Q: How can a binder grip a surface where exposed aromatic rings sit among basic and polar side chains? That is the problem posed by this site on a DnaA N-terminal domain-containing protein from Oceanobacillus.

The target sequence is: MDVEQLWSEVLERIQQRIQKASYDTWFKNTKAVEMKDNLLIIETANEFQRDWLENRYKEQVEELLYVLTGERLKASFTIGEKMMMTSSTTEAHSQTKYIDVSDLLKKIENLERRVSELEKK

The starting nanobody is: QVQLQESGGGLVQAGGSLRLSCAAAGRTSSIDDMGWFRQAPGKEREFVGTMRLSGGSVYYADSVKGRFIISRDNAKNTVYLQMNSLKPEDTAVYYCAAIDKDSSGWDDYNYWGQGTQVTVSS

Computed backbone of the complex, before any changes:
Amino acid sequence: MDVEQLWSEVLERIQQRIQKASYDTWFKNTKAVEMKDNLLIIETANEFQRDWLENRYKEQVEELLYVLTGERLKASFTIGEKMMMTSSTTEAHSQTKYIDVSDLLKKIENLERRVSELEKK
Amino acid sequence: QVQLQESGGGLVQAGGSLRLSCAAAGRTSSIDDMGWFRQAPGKEREFVGTMRLSGGSVYYADSVKGRFIISRDNAKNTVYLQMNSLKPEDTAVYYCAAIDKDSSGWDDYNYWGQGTQVTVSS
Repeated sequence: MDVEQLWSEVLERIQQRIQKASYDTWFKNTKAVEMKDNLLIIETANEFQRDWLENRYKEQVEELLYVLTGERLKASFTIGEKMMMTSSTTEAHSQTKYIDVSDLLKKIENLERRVSELEKK
Repeated sequence: QVQLQESGGGLVQAGGSLRLSCAAAGRTSSIDDMGWFRQAPGKEREFVGTMRLSGGSVYYADSVKGRFIISRDNAKNTVYLQMNSLKPEDTAVYYCAAIDKDSSGWDDYNYWGQGTQVTVSS
């Protein structure tokens, strides 16, 4: 399961637990960008959103991650410059983002290989 | 239990100012955050701003940032919303809301006032 799909499932469950106004404020614009050593990195739009999620919802997010994956993953919330440019950014600007995605894909391929080995009897 | 009561709503001309108050009563020592939401007719309730009581940090929705100011009076358990440079699109029922710090689960704003109407005419 890639990080974007995993985070989408987390967000779906969060949406069922809190009011829409709160979800739209704290979670709607977040994006998982990387898994690093069992640490899921989630980008937020600004410092206060990052601090709010880190200080109030981190443990609950990690509980959902455990329910969804069976692994004790950690969550970290960061401020992402790339999310601030989403509405006006063209394909020319998105070229630099492929390098970061390539690193994530290599990590995911490694995890998928490990999972495939565990699924074999 | 916590009870919240808004006051200060009314009719104001565009460009004008209005100050809302939210008085908290009951077991107020359990409150982590106090904030403001609003709901215009036919629209979903939207976040306006919130204050973390244990440090005074305040966060605002982009639509009101720079125009609205949240402050508090600890002696009266009251949070204020100072609304400046009001626009017709600020017309809504404004709700005070609070988060109870004794909860360890998936907490949201779990105490709400009845709301106070703000109408901005052009």

A: It has to cover the rings while accommodating the charges. Here, binder F47, T50 and Y59 cover the patch around target W26 and F48, while binder W106 lies against target I14, R17, Y57, Q60 and L64. Binder D32 and D33 form salt bridges with target R56. Numbering runs sequentially along each chain, without an antibody scheme. All structures and binding effects here are computed, not measured.

Q: With this nanobody as the parent sequence, what does V58P/D108L/Y109Q do?

A: The calculation strongly disfavors it and finds no reliable pose. In CDR3, D108 rests against target I18 and Q19 and hydrogen-bonds to target S22 and the Q19 backbone. Leucine's side chain cannot make those bonds, although the other two substitutions, at positions that only graze the target, may contribute.

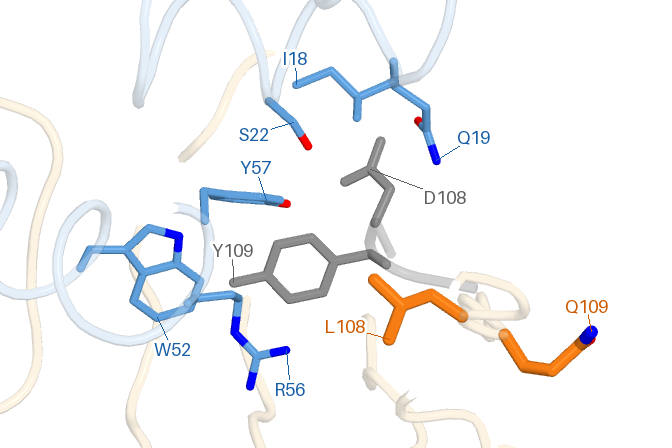
D108L/Y109Q is overlaid on the parent pose near target I18, Q19 and S22, with old side chains gray, new ones orange and target residues blue. Each close-up shows one of several predicted models, with close polar atoms joined by dashes; the text goes by what most predictions agree on, which may be fewer bonds.

Q: How about D32L/R52M/W106F?

A: The calculation is indifferent, so the parent sequence stays. Binder L32 trades the salt bridge with target R56 for packing, while M52 removes a positive charge near that arginine and meets target W52 and N55. The smaller F106 keeps target I14, Y57 and Q60, exchanging R17 and L64 for I18 and F27. Gains and losses may cancel.

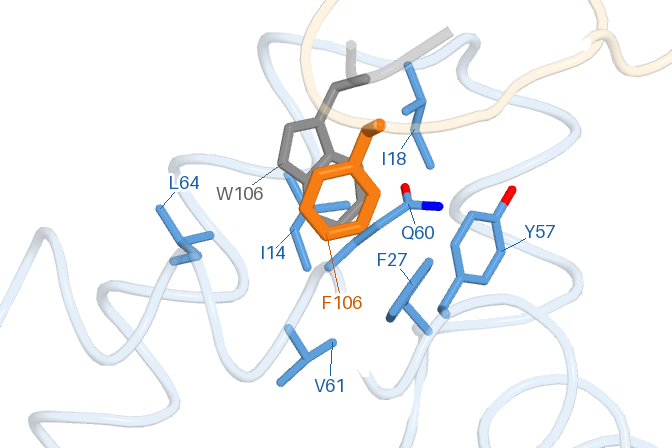
W106F is shown among target I14, I18, F27 and Y57.

Q: And D33W/R52N/D108W?

A: This candidate is strongly disfavored, and its placement is uncertain. Bulky indoles replace two carboxylates, one paired with target R56 and the other bonded to target Q19 and S22. Crowding and lost polar contacts are both plausible causes.

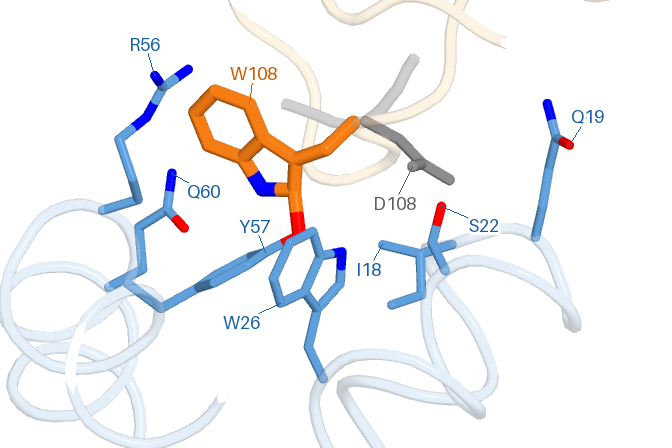
D108W appears with target I18, Q19 and S22.

Q: What happens with D33T/I99E/G105P?

A: It is disfavored, with no dependable pose. Threonine removes a charged partner of target R56, glutamate puts charge where binder I99 lies against target W52 and R56, and proline constrains a backbone that bonds to target Q60. Any of these could matter.

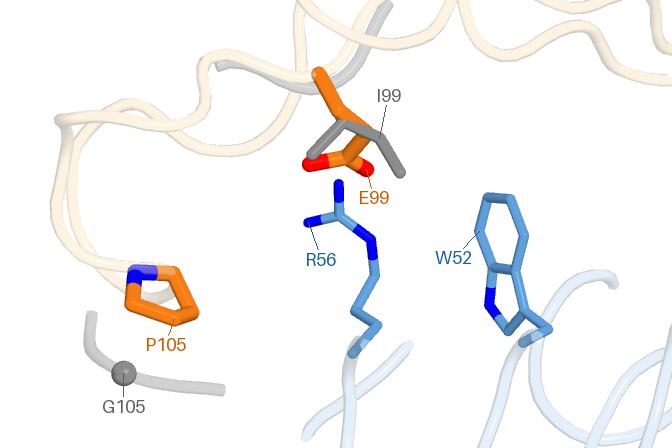
G105P and I99E are overlaid on the parent pose beside target W52 and R56.

Q: What about D108S alone?

A: The calculation disfavors it and cannot settle on a pose. Serine can hydrogen-bond, but it is shorter and uncharged, which suggests that engaging target Q19 and S22 depends on aspartate's reach or charge.

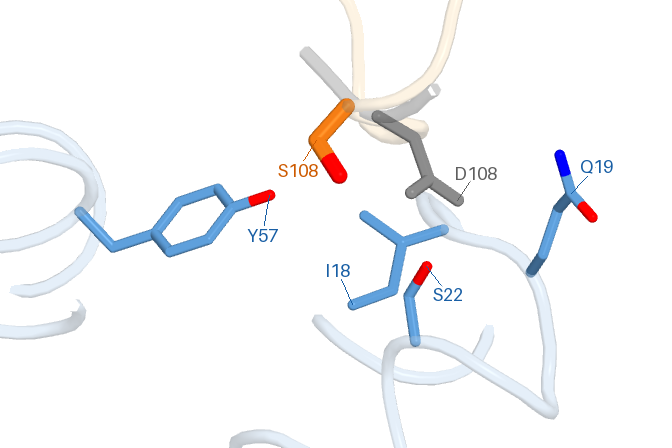
D108S is overlaid on the parent pose near target Q19 and S22.

Q: How does V58I/W106M/D108Q fare?

A: It is disfavored, again without a trustworthy pose. Methionine lacks the broad ring that binder W106 spreads between target I14 and Y57, and glutamine lengthens and neutralizes binder position 108. Neither effect can be separated from the other or from V58I.

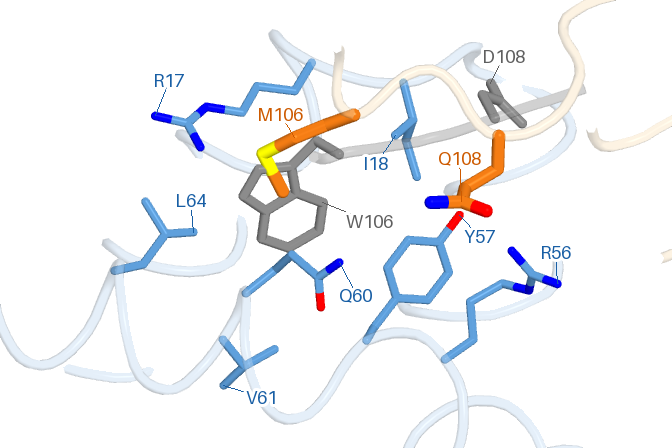
W106M/D108Q is overlaid on the parent pose by target R17, I18 and Y57.

Q: What does R52M do by itself?

A: It is neither favored nor disfavored, and is not kept. Methionine in CDR2 removes the positive charge near target R56 and leans on target W52. That looks chemically attractive, yet yields no predicted gain.

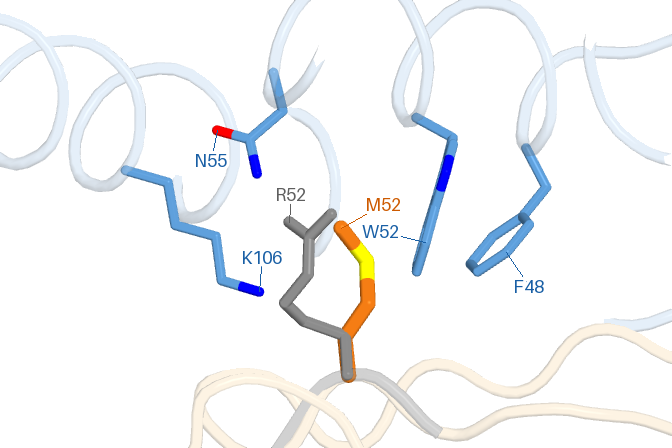
R52M is shown near target F48, W52 and N55.

Q: And T50Y?

A: The calculation disfavors this candidate. Binder T50 nestles among target W26, F48 and W52, where tyrosine may be too large, though there is no reliable pose to confirm that.

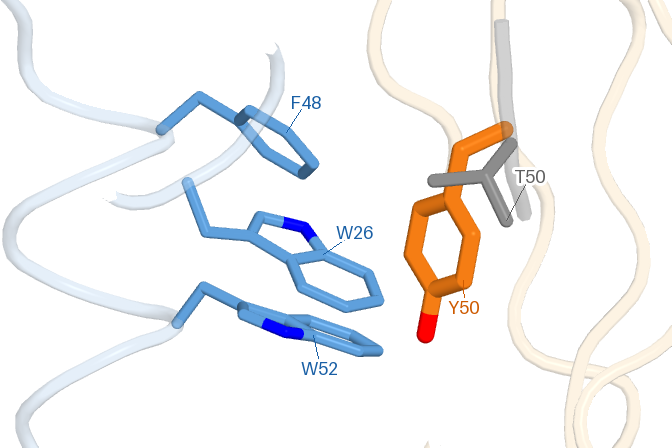
T50Y appears among target W26, F48 and W52.

Q: What comes of D32E/D108M/Y109F?

A: It is disfavored, and its pose is unresolved. D32E keeps the charge and Y109F keeps the ring, whereas D108M gives up the group that bonds to target Q19 and S22. That makes D108M the likeliest cause, but it is not isolated.

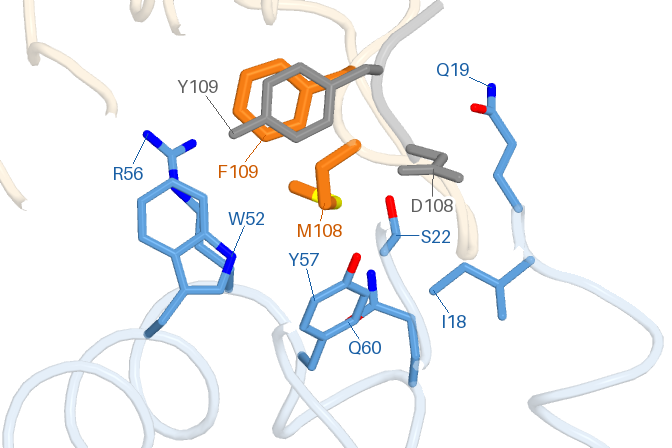
D108M/Y109F is shown with target Q19, S22 and W52.

Q: What about D33A/R52M/D108P?

A: The calculation strongly disfavors it, leaving no convincing pose. Since R52M alone is neutral, suspicion falls on the lost aspartates: alanine cannot pair with target R56, and proline removes hydrogen bonds while restricting CDR3.

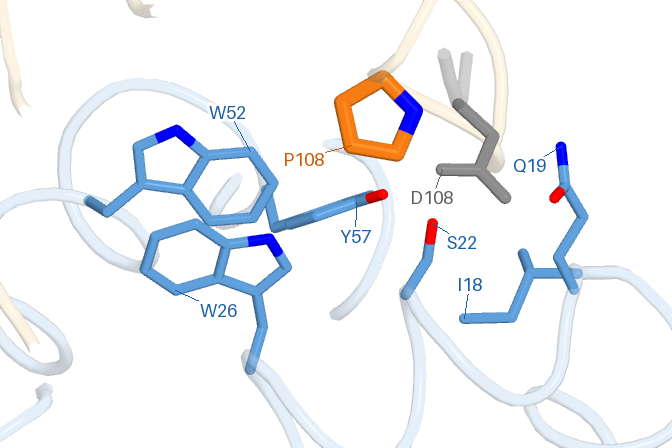
D108P appears near target I18, Q19 and S22.

Q: How does T50I compare?

A: It comes out level, so threonine stays. Isoleucine touches target W26 and F48 but no longer W52. Set beside tyrosine, this suggests that compact size matters more here than a hydroxyl.

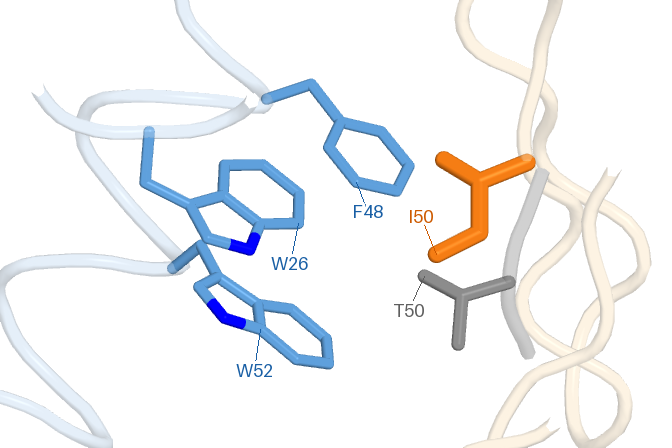
T50I is shown beside target W26, F48 and W52.

Q: And R52L/S57P/Y109N?

A: This combination is strongly disfavored and cannot be placed reliably. Binder S57 only brushes target F48, and binder Y109 only brushes target Q19, S22 and W52, so direct contacts explain little. Proline or the missing ring might alter loop shape.

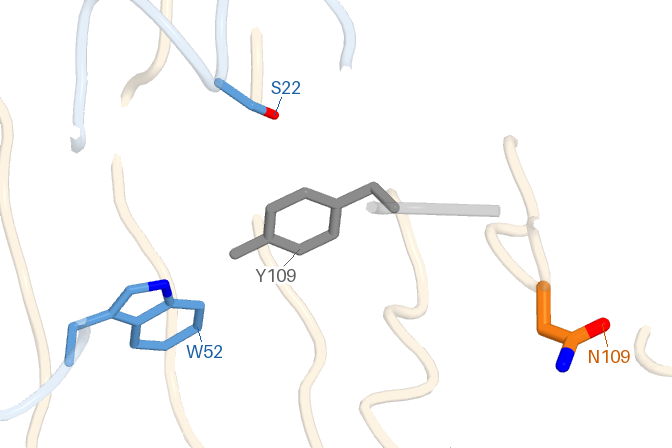
Y109N is overlaid on the parent pose near target S22 and W52.

Q: What does G55S do?

A: It is strongly favored by the calculation and joins the parent sequence. Neither glycine nor serine at this CDR2 position touches the target consistently. Elsewhere, binder E44 is no longer close to the like-charged target D24, but the contacts do not really explain so large a gain. Serine may steady the loop by restricting its backbone.

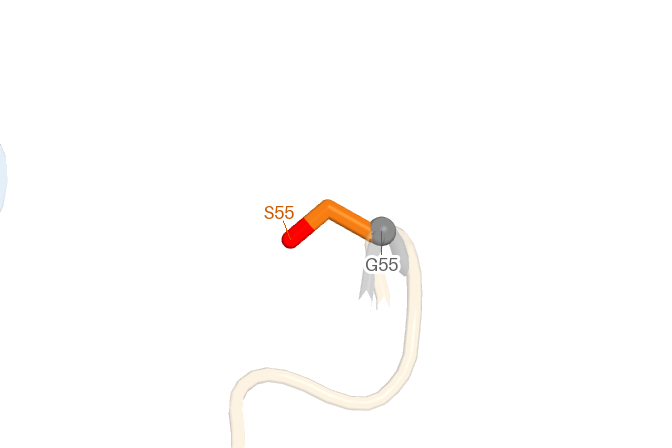
G55S is shown with no target residue close enough to draw.

Q: With S55 in place, what about R52K?

A: The calculation strongly disfavors it. Lysine keeps the charge and only skims target R56. However, binder T50 and Y59 lose contact with target W26, binder S57 leaves target F48, and binder E44 again approaches target D24. Arginine may help hold CDR2 against the aromatic patch.

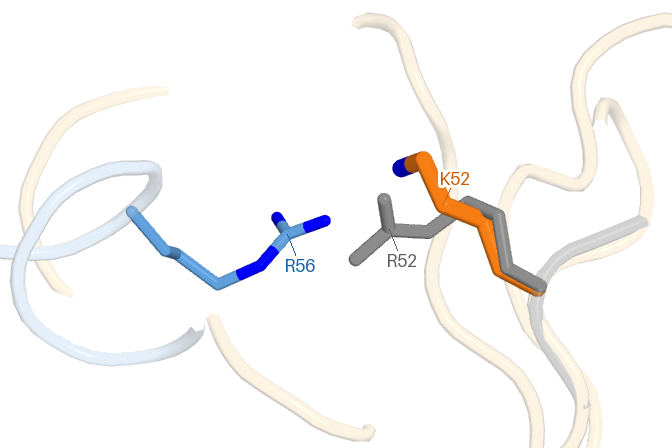
R52K appears beside target R56.

Q: How does D32W/D33N/I99L fare?

A: It is strongly disfavored, with no settled pose. Both CDR1 charges that pair with target R56 disappear, and leucine reshapes a side chain lying against target W52. Lost charge pairing is a reasonable but unproven explanation.

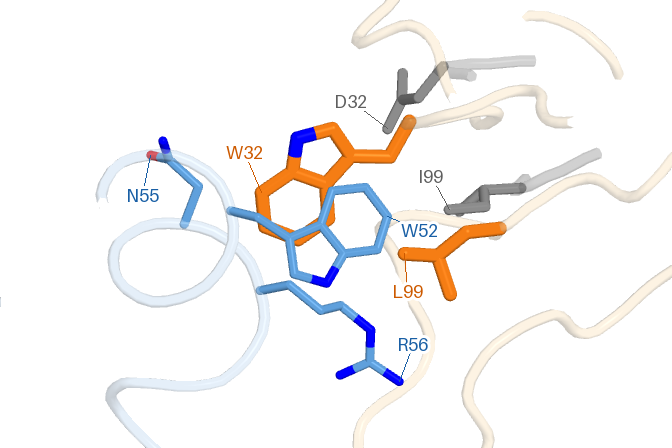
I99L and D32W are shown with target W52, N55 and R56.

Q: And D33A alone?

A: The calculation strongly disfavors that too. Alanine still touches target W52, but the salt bridge to target R56 is gone. The pose shifts, and binder F47 and T50 come away from target W26, so the aspartate appears to help position the wider interface.

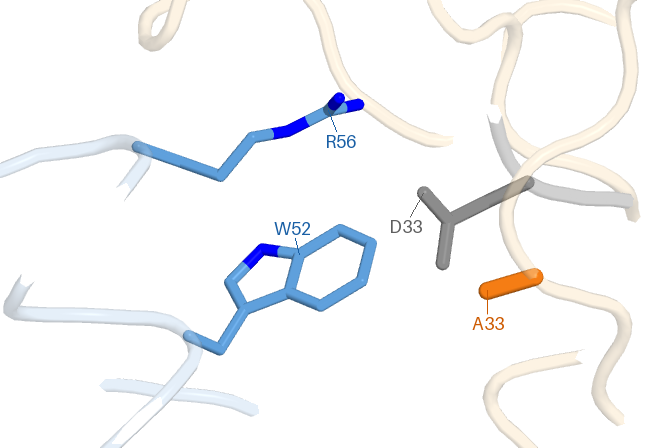
D33A appears next to target W52 and R56.

Q: What does R52M do in this parent sequence?

A: Here it is strongly disfavored, despite being neutral earlier. Methionine again meets target W52, but the same contacts with target W26 and F48 vanish as with lysine. The benefit of binder S55 therefore seems to depend on R52, even with a like charge nearby.

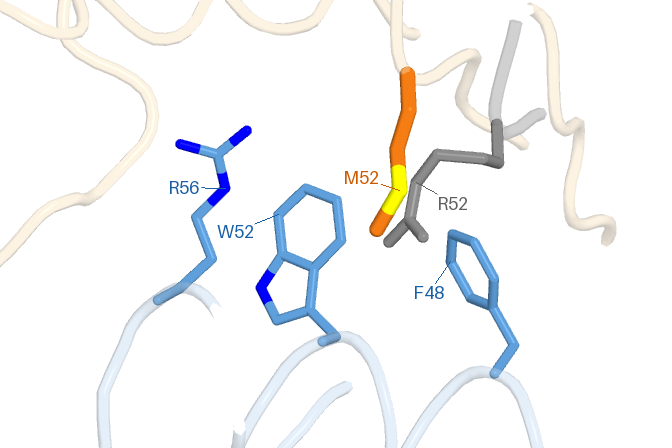
R52M is shown with target F48, W52 and R56.

Q: What about V58T/S103Y/D107N?

A: This candidate is favored and becomes the parent sequence. Binder D107 has no persistent contact in the G55S background, whereas N107 lies against target R56 and Y57, hydrogen-bonds to the R56 backbone, and bonds through its own backbone to Y57. An amide can donate a hydrogen bond where a carboxylate cannot. Neighboring binder D108 gains contact with target I18 and the Q19 backbone while losing a bond to target Y57. Binder T58 only grazes target F48 and binder Y103 makes no lasting contact, so D107N is a plausible contributor, though the gain belongs to the trio.

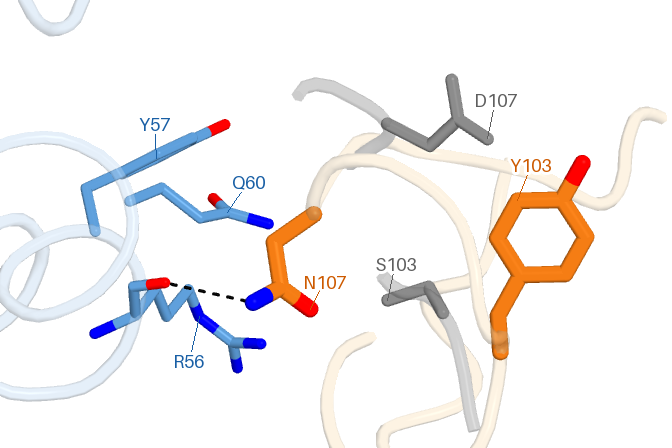
D107N and S103Y are shown with target R56, Y57 and Q60.

Q: Which design is best overall?

A: It carries G55S/V58T/S103Y/D107N, is strongly favored over the start, and has a confidently predicted interface.

Its sequence is: QVQLQESGGGLVQAGGSLRLSCAAAGRTSSIDDMGWFRQAPGKEREFVGTMRLSSGSTYYADSVKGRFIISRDNAKNTVYLQMNSLKPEDTAVYYCAAIDKDYSGWNDYNYWGQGTQVTVSS

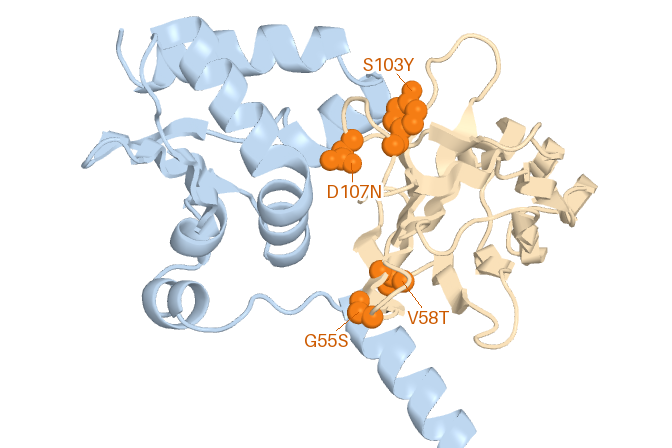
The whole final complex shows the target in pale blue and the binder in pale orange, with side chains that differ from the start as orange spheres.

Q: What does this target want from a binder?

A: The predictions favor acidic partners for target R56, most clearly binder D33, and an aspartate at binder position 108 facing target Q19 and S22. The target's W26, F48 and W52 patch suits a compact residue at binder position 50, with aromatic F47 and Y59 alongside. An aromatic ring at binder position 106 covers the surface around target I14 and Y57, and an amide at binder position 107 may add a useful hydrogen bond. In CDR2, the predictions favor S55 together with R52.

They argue against replacing binder D33 or D108, putting a bulky ring at position 50, or removing R52 once S55 is present merely because its charge looks misplaced.